Mutations in a minibinder against a bacterial HPt domain

The starting design was an 82-residue minibinder, modelled with two helices lying against a largely helical site on a bacterial HPt domain-containing protein. The binding outcomes here rest on predicted structures, so both were computed rather than measured.

Target sequence: MFDNIFDWNLAISRAGGNKDLAHELTGLLAETIKELKPKISEAWASGQIDIASQLTHKLHGGVAYTGAQALQAAAKKFEQATKAGSKDASTYEELYNAMLAFETFVKELD

Starting binder sequence: SNLKKKKKKGGGEGEEEERKRRKILRLLSIIRWLIRNVKKIKKKAKENAGDEKTQEAAKKSLEYAKLFHEFLMDEIYEVANQ

Modelled complex:
Amino acid sequence: MFDNIFDWNLAISRAGGNKDLAHELTGLLAETIKELKPKISEAWASGQIDIASQLTHKLHGGVAYTGAQALQAAAKKFEQATKAGSKDASTYEELYNAMLAFETFVKELD
Amino acid sequence: SNLKKKKKKGGGEGEEEERKRRKILRLLSIIRWLIRNVKKIKKKAKENAGDEKTQEAAKKSLEYAKLFHEFLMDEIYEVANQ
Repeated sequence: MFDNIFDWNLAISRAGGNKDLAHELTGLLAETIKELKPKISEAWASGQIDIASQLTHKLHGGVAYTGAQALQAAAKKFEQATKAGSKDASTYEELYNAMLAFETFVKELD
Repeated sequence: SNLKKKKKKGGGEGEEEERKRRKILRLLSIIRWLIRNVKKIKKKAKENAGDEKTQEAAKKSLEYAKLFHEFLMDEIYEVANQ
């Protein structure tokens, strides 16, 4: 169930087998989402699609070396859609829900 | 003030600048690791030039490394300018 939200084997593999680094990168992603989620939401709500896309590009980069597969896929889809000029809310909603799911996952790690 | 009184360094500001410096050093350490990891990915791809699956995996890994490197540099810039 949680493997779609976060895959530790993948995170450790992306960290070159270094478990401590994998945990550090996961924490860095959590800090990033705490900062970027409200900014992405504000940009989207204000119709500033290019800003929302730029912020998501940064998030997409921040997730690239972790195990957050669902978030990684959602960020890619939203970035691709907004770069193409789409105002489709479904990719935004998927991204927002993936960020919430990741945040919930991180809180349960303790 | 040079009137032979010990200059006050902003204690709170000094601690905040030290925290920013430590965070930048941690991000640079991650960047150094990423550079080494990219070299390893390229070496494995070169050693397996005839294996299409290995080549495609390496290509994706290098794309992710580029995105992550951009992220790390942006984080350093933001910390340095806070």

From binder helix 1, L27 rested on target L28, I30 on target L25, and W33 on target A15, L21 and Y65. Binder L34 and N37 also met target Y65, as did Y64, A65 and F68 from helix 2. Further along that helix, F71 lay against target L28, T32, K58, G61 and G62. Salt bridges joined binder R26 to target E24, and binder E75 and E78 to target K58.

Step 1. E75I left predicted affinity far below that of the starting design. Binder E75 had both packed against target K58 and paired with its charge, and the variant could not be placed reliably on the target. Isoleucine offers nonpolar surface but cannot form a salt bridge, which probably contributed.

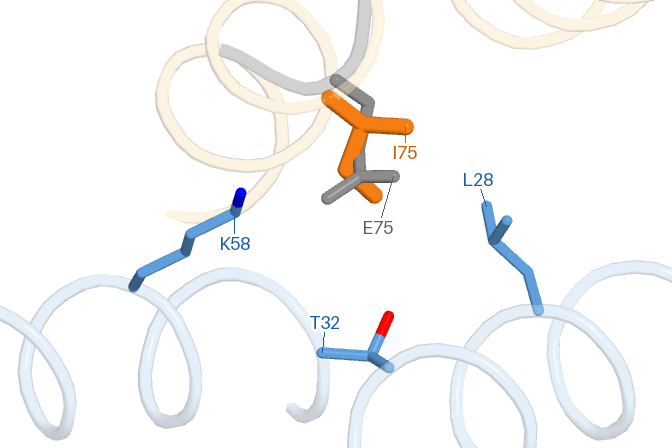
E75I overlaid on the earlier pose near target L28, T32 and K58, with the old side chain gray, the new one orange and target residues blue. In every panel, a dashed line is a polar contact in that particular model; the description keeps to bonds found in a majority of the models.

Step 2. L72F with E78K was predicted to bind much worse than the starting design. Binder L72 had only grazed target L28, while E78 had paired with target K58. No dependable pose emerged. Lysine could have repelled the former partner, and phenylalanine may have been too bulky, but the two effects were not separated.

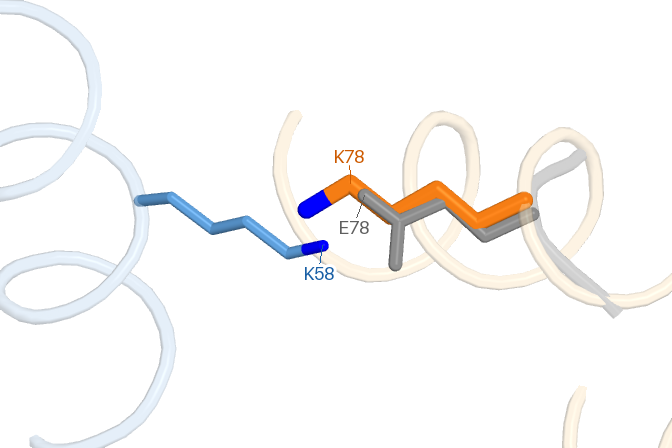
E78K overlaid on the earlier pose, with target K58.

Step 3. In the variant carrying E75P and E78K, the modelled hold on the target was weaker. Binder P75 made no lasting contact, and proline tends to disrupt helices. Binder K78 paired with target E35 but lay near the like charges of target K39 and K58. Packing was also lost between binder Y64 and target R14, binder A65 and target Y65, and binder F71 and target K58. Binder D74 took over the salt bridge to target K58, perhaps making this loss milder than the previous two.

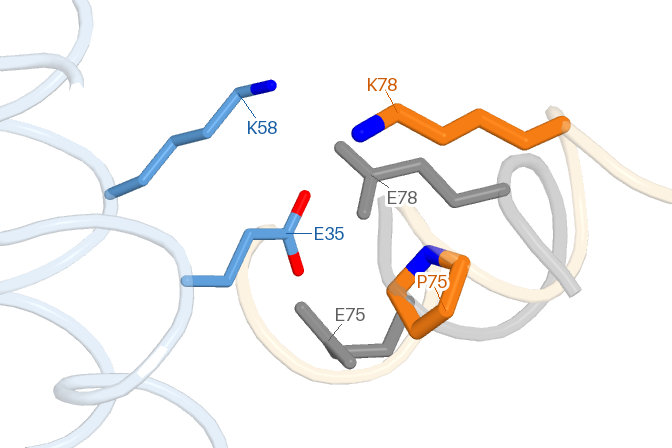
E75P and E78K, with target E35 and K58.

Step 4. With F71M in place, the target was predicted to be engaged far less well, and the binder's position became uncertain. Binder F71 had covered a patch that included target G61 and G62. Glycines leave a helix surface exposed, and a flat ring probably covered it better than a slender, flexible methionine could.

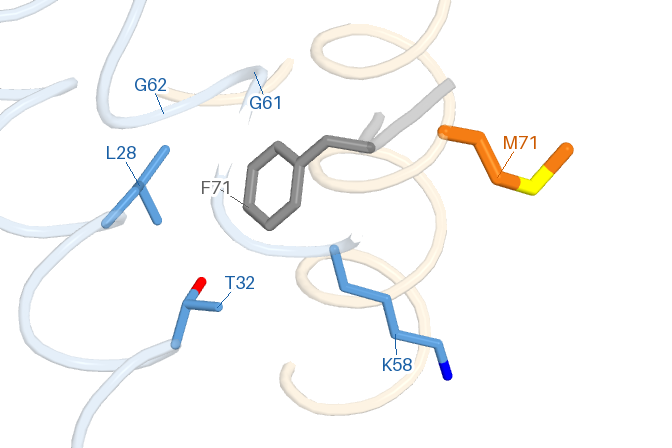
F71M, with target L28, T32, K58, G61 and G62.

Step 5. Predicted affinity fell sharply with L34V and F71Q. Binder L34 had leaned on target Y65 and F71 on the glycine patch, but the variant had no well-defined pose. Valine has less reach than leucine, and glutamine is polar. Losing the ring again fitted step 4, although either mutation could have contributed.

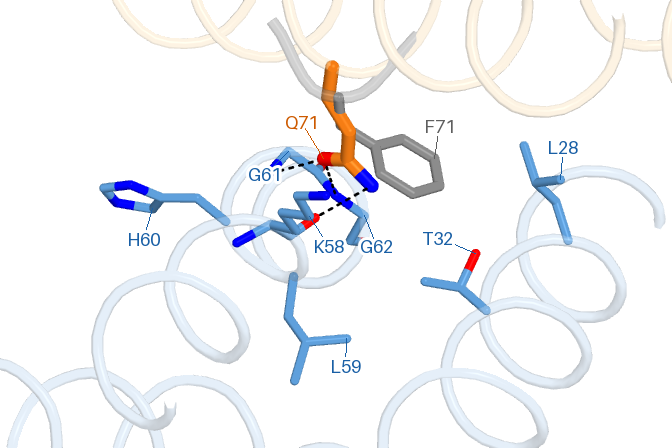
F71Q, with target L28, T32, K58, G61 and G62.

Step 6. N37W with L67H scored as a much poorer predicted binder than the starting design. Binder N37 had hydrogen-bonded to target Y65, and L67 had packed against target H60. The new complex could not be modelled with confidence. Tryptophan may have crowded the tyrosine, while histidine made a nonpolar contact point more polar.

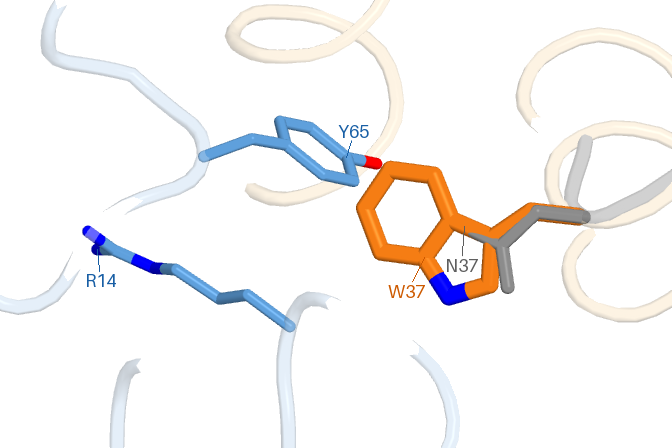
N37W overlaid on the earlier pose, with target R14 and Y65.

Step 7. In the R26L variant, the computed grip on the target was far weaker. Binder R26 had formed a salt bridge with target E24, which leucine cannot replace. No reliable pose remained, suggesting that this charge pair helped to locate helix 1.

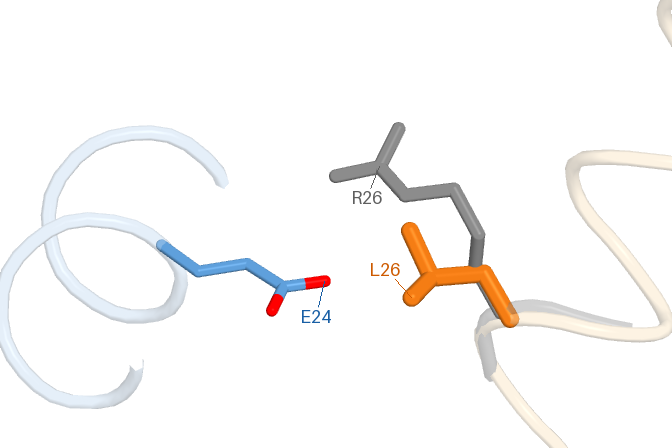
R26L overlaid on the earlier pose, with target E24.

Step 8. With K23Q and N37D in place, predicted engagement was much worse. Binder K23 had only brushed target E31, whereas N37 had supplied the hydrogen bond to target Y65. The variant's placement was uncertain. Aspartate keeps asparagine's size but adds a charge and cannot normally donate a hydrogen bond, while glutamine removed a positive charge near an acid. Either could have mattered.

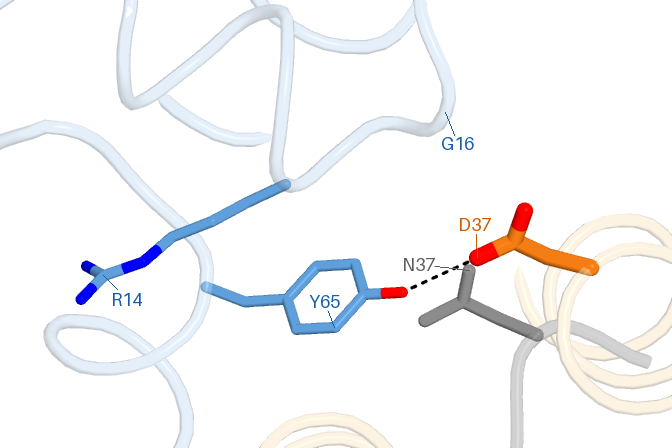
N37D, with target R14, G16 and Y65.

Step 9. L67E greatly diminished predicted affinity. Binder L67 had packed against target H60, and glutamate hydrogen-bonded to it instead. Meanwhile, binder Y64 lost its contact with target R14, and binder E70 its hydrogen bond to target H57. The new bond apparently did not repay the lost packing and the cost of drawing a charge away from water.

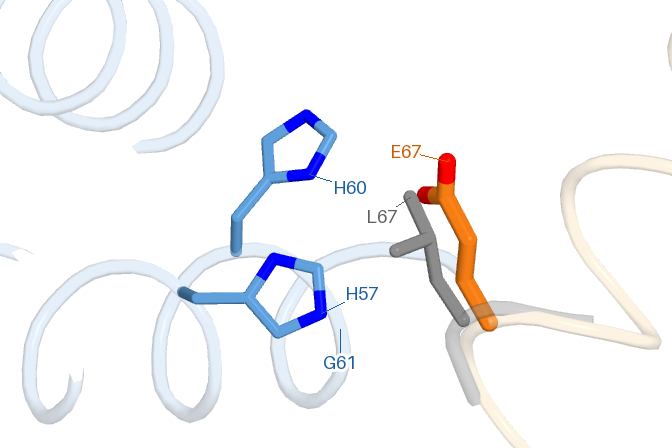
L67E, with target H57, H60 and G61.

Step 10. I30L with E75A was computed to bind far worse than the starting design, and gave no trustworthy pose. Binder I30 had sat against target L25, and leucine's different branching may have altered that fit. Alanine removed the salt bridge from binder E75 to target K58, as in steps 1 and 3, so I30L could not be judged by itself.

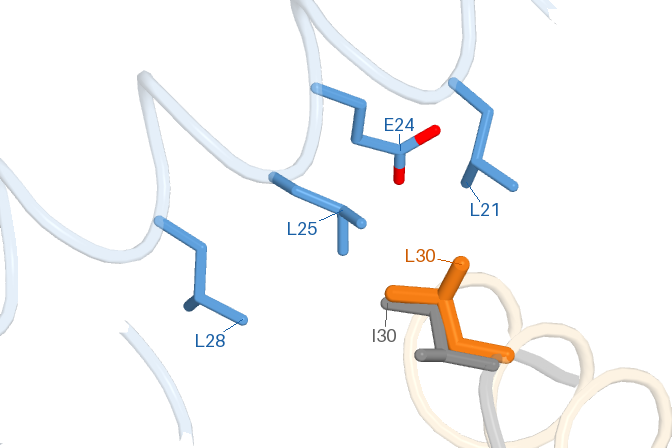
I30L, with target L21, E24, L25 and L28.

Step 11. In the F68Y variant, the predicted hold was much weaker. Binder F68 had nestled against target L25 and Y65, and one added hydroxyl left the pose unresolved. This nonpolar site probably offered the hydroxyl too little room or no hydrogen-bond partner.

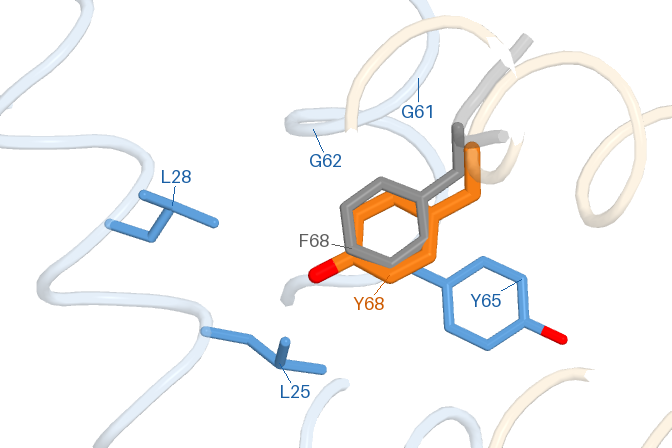
F68Y, with target L25, L28, G61, G62 and Y65.

Step 12. With L34E and E70V in place, modelled engagement was far poorer. Binder L34 had packed against target Y65, and E70 had hydrogen-bonded to target H57. No convincing complex was obtained. One mutation put a charge at a nonpolar contact and the other removed a hydrogen-bonding group, so both were plausible causes.

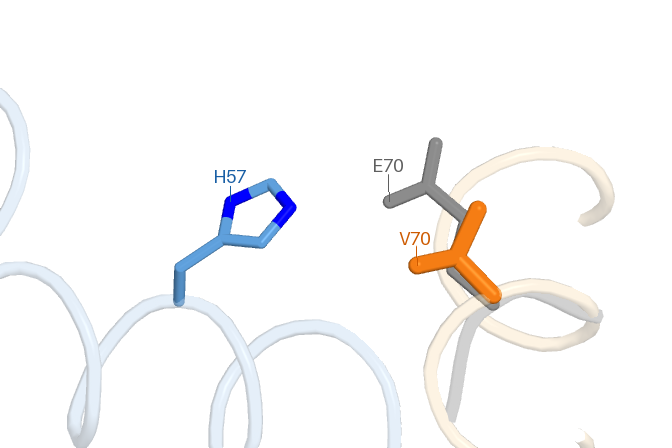
E70V overlaid on the earlier pose, with target H57.

Step 13. K6E with Y64N improved predicted affinity over the starting design. Binder position 6, in a loop, made no persistent target contact before or after. Binder N64 kept the tyrosine's packing against target A64 and Y65 but no longer reached target R14. The contacts did not explain the gain, and neither mutation was tested alone. Both were carried forward.

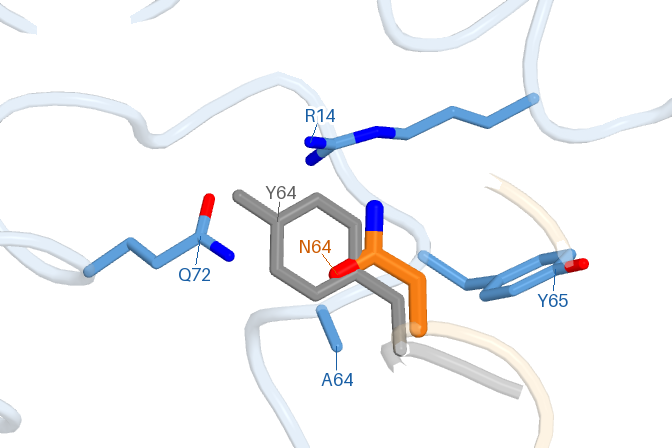
Y64N, with target R14, A64, Y65 and Q72.

Step 14. K60E was predicted to bind better than the best design so far, and was kept. Neither lysine nor glutamate at binder position 60 touched the target consistently. The charge reversal may have acted through longer-range electrostatics or on the binder's own helix, but no direct contact accounted for it.

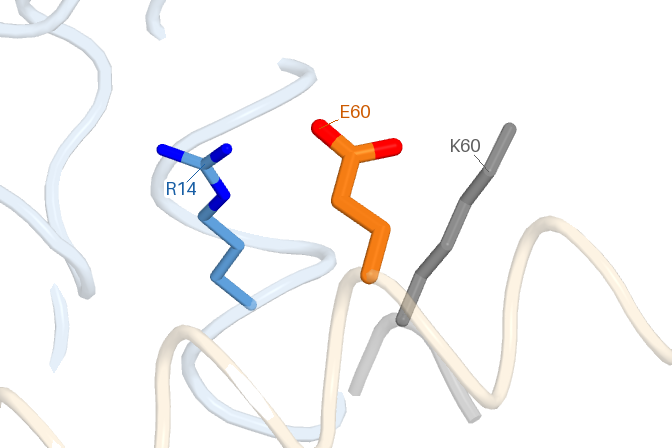
K60E, with target R14.

Step 15. In the W33R variant, the modelled hold was far weaker than in the best design so far. Binder W33 had spanned target A15, L21 and Y65. Arginine retained only the contact with target L21 and formed a salt bridge with target E24. That pairing appeared to be a poor exchange for aromatic coverage of a mostly nonpolar patch.

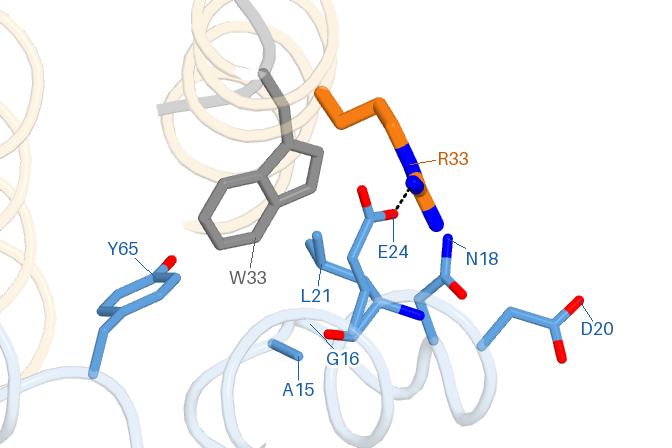
W33R, with target A15, L21, E24 and Y65.

Step 16. With A65V in place, the target was predicted to be engaged less well than by the best design so far. Valine, like alanine, packed against target Y65, but a salt bridge that binder R26 had by then formed with target E31 disappeared. The larger, branched side chain may have nudged the binder out of position.

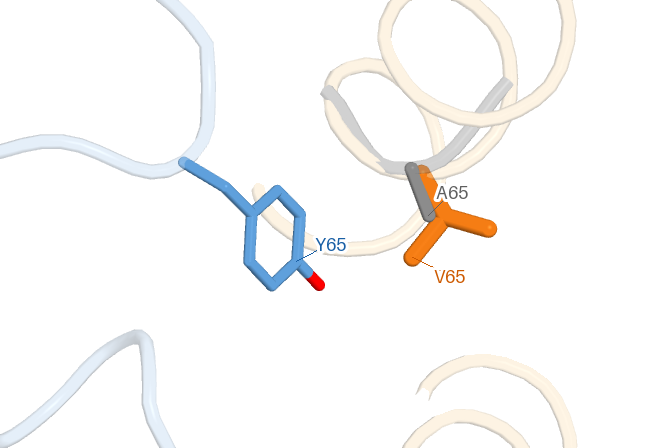
Binder mutation A65V, with target Y65.

Step 17. W33F raised predicted affinity above that of the best design so far, and was kept. Phenylalanine preserved the contacts with target A15, L21 and Y65 and added target G16. Binder N37 gained packing against target Y65, while binder N64 lost it. Taken with step 15, this suggested that the patch suited an aromatic ring, with the smaller one settling in more closely.

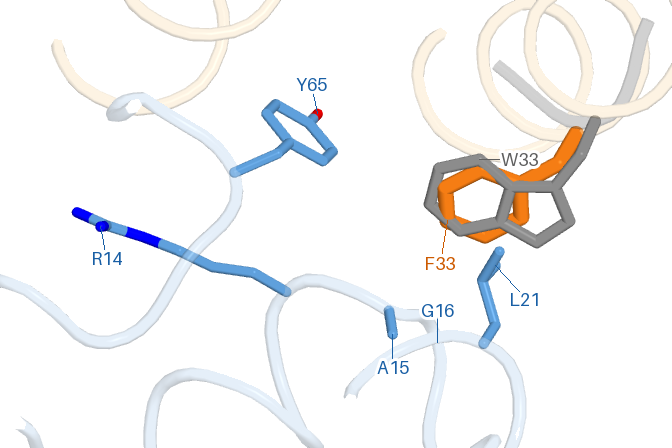
W33F, with target A15, G16, L21 and Y65.

The best design overall carried K6E, W33F, K60E and Y64N, and was predicted to bind far better than the starting design. In its confidently modelled interface, binder K23 also paired with target E31, and binder N64 hydrogen-bonded to target Q72.

Final binder sequence: SNLKKEKKKGGGEGEEEERKRRKILRLLSIIRFLIRNVKKIKKKAKENAGDEKTQEAAKESLENAKLFHEFLMDEIYEVANQ

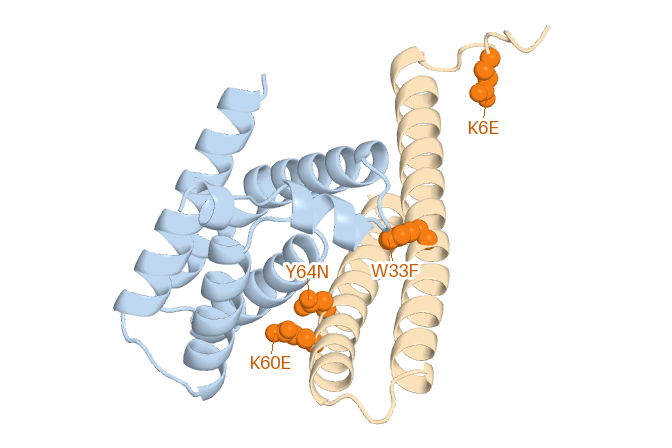
The final complex, with the target pale blue, the binder pale orange and side chains that differ from the start shown as orange spheres.

For this target, the predictions favored a closely fitted nonpolar core with phenylalanines at three binder positions: F33 over target A15, G16, L21 and Y65, F68 against target L25 and Y65, and F71 across target G61 and G62. Beside these, they favored a small A65 against target Y65 and a nonpolar L67 on target H60. At the edges, they favored positive R26 facing target E24 and acidic E75 facing target K58. Binder I30, L34, N37, E70 and E78 also carried contacts, but were changed only in pairs, so the case for keeping them was less direct. The same caution applied to the benefit of E6 and N64, whereas E60 helped on its own. The mutations the predictions disfavored were those that put charge or a hydroxyl into the core, removed its rings, added bulk at position 65 or broke the salt bridges at positions 26 and 75.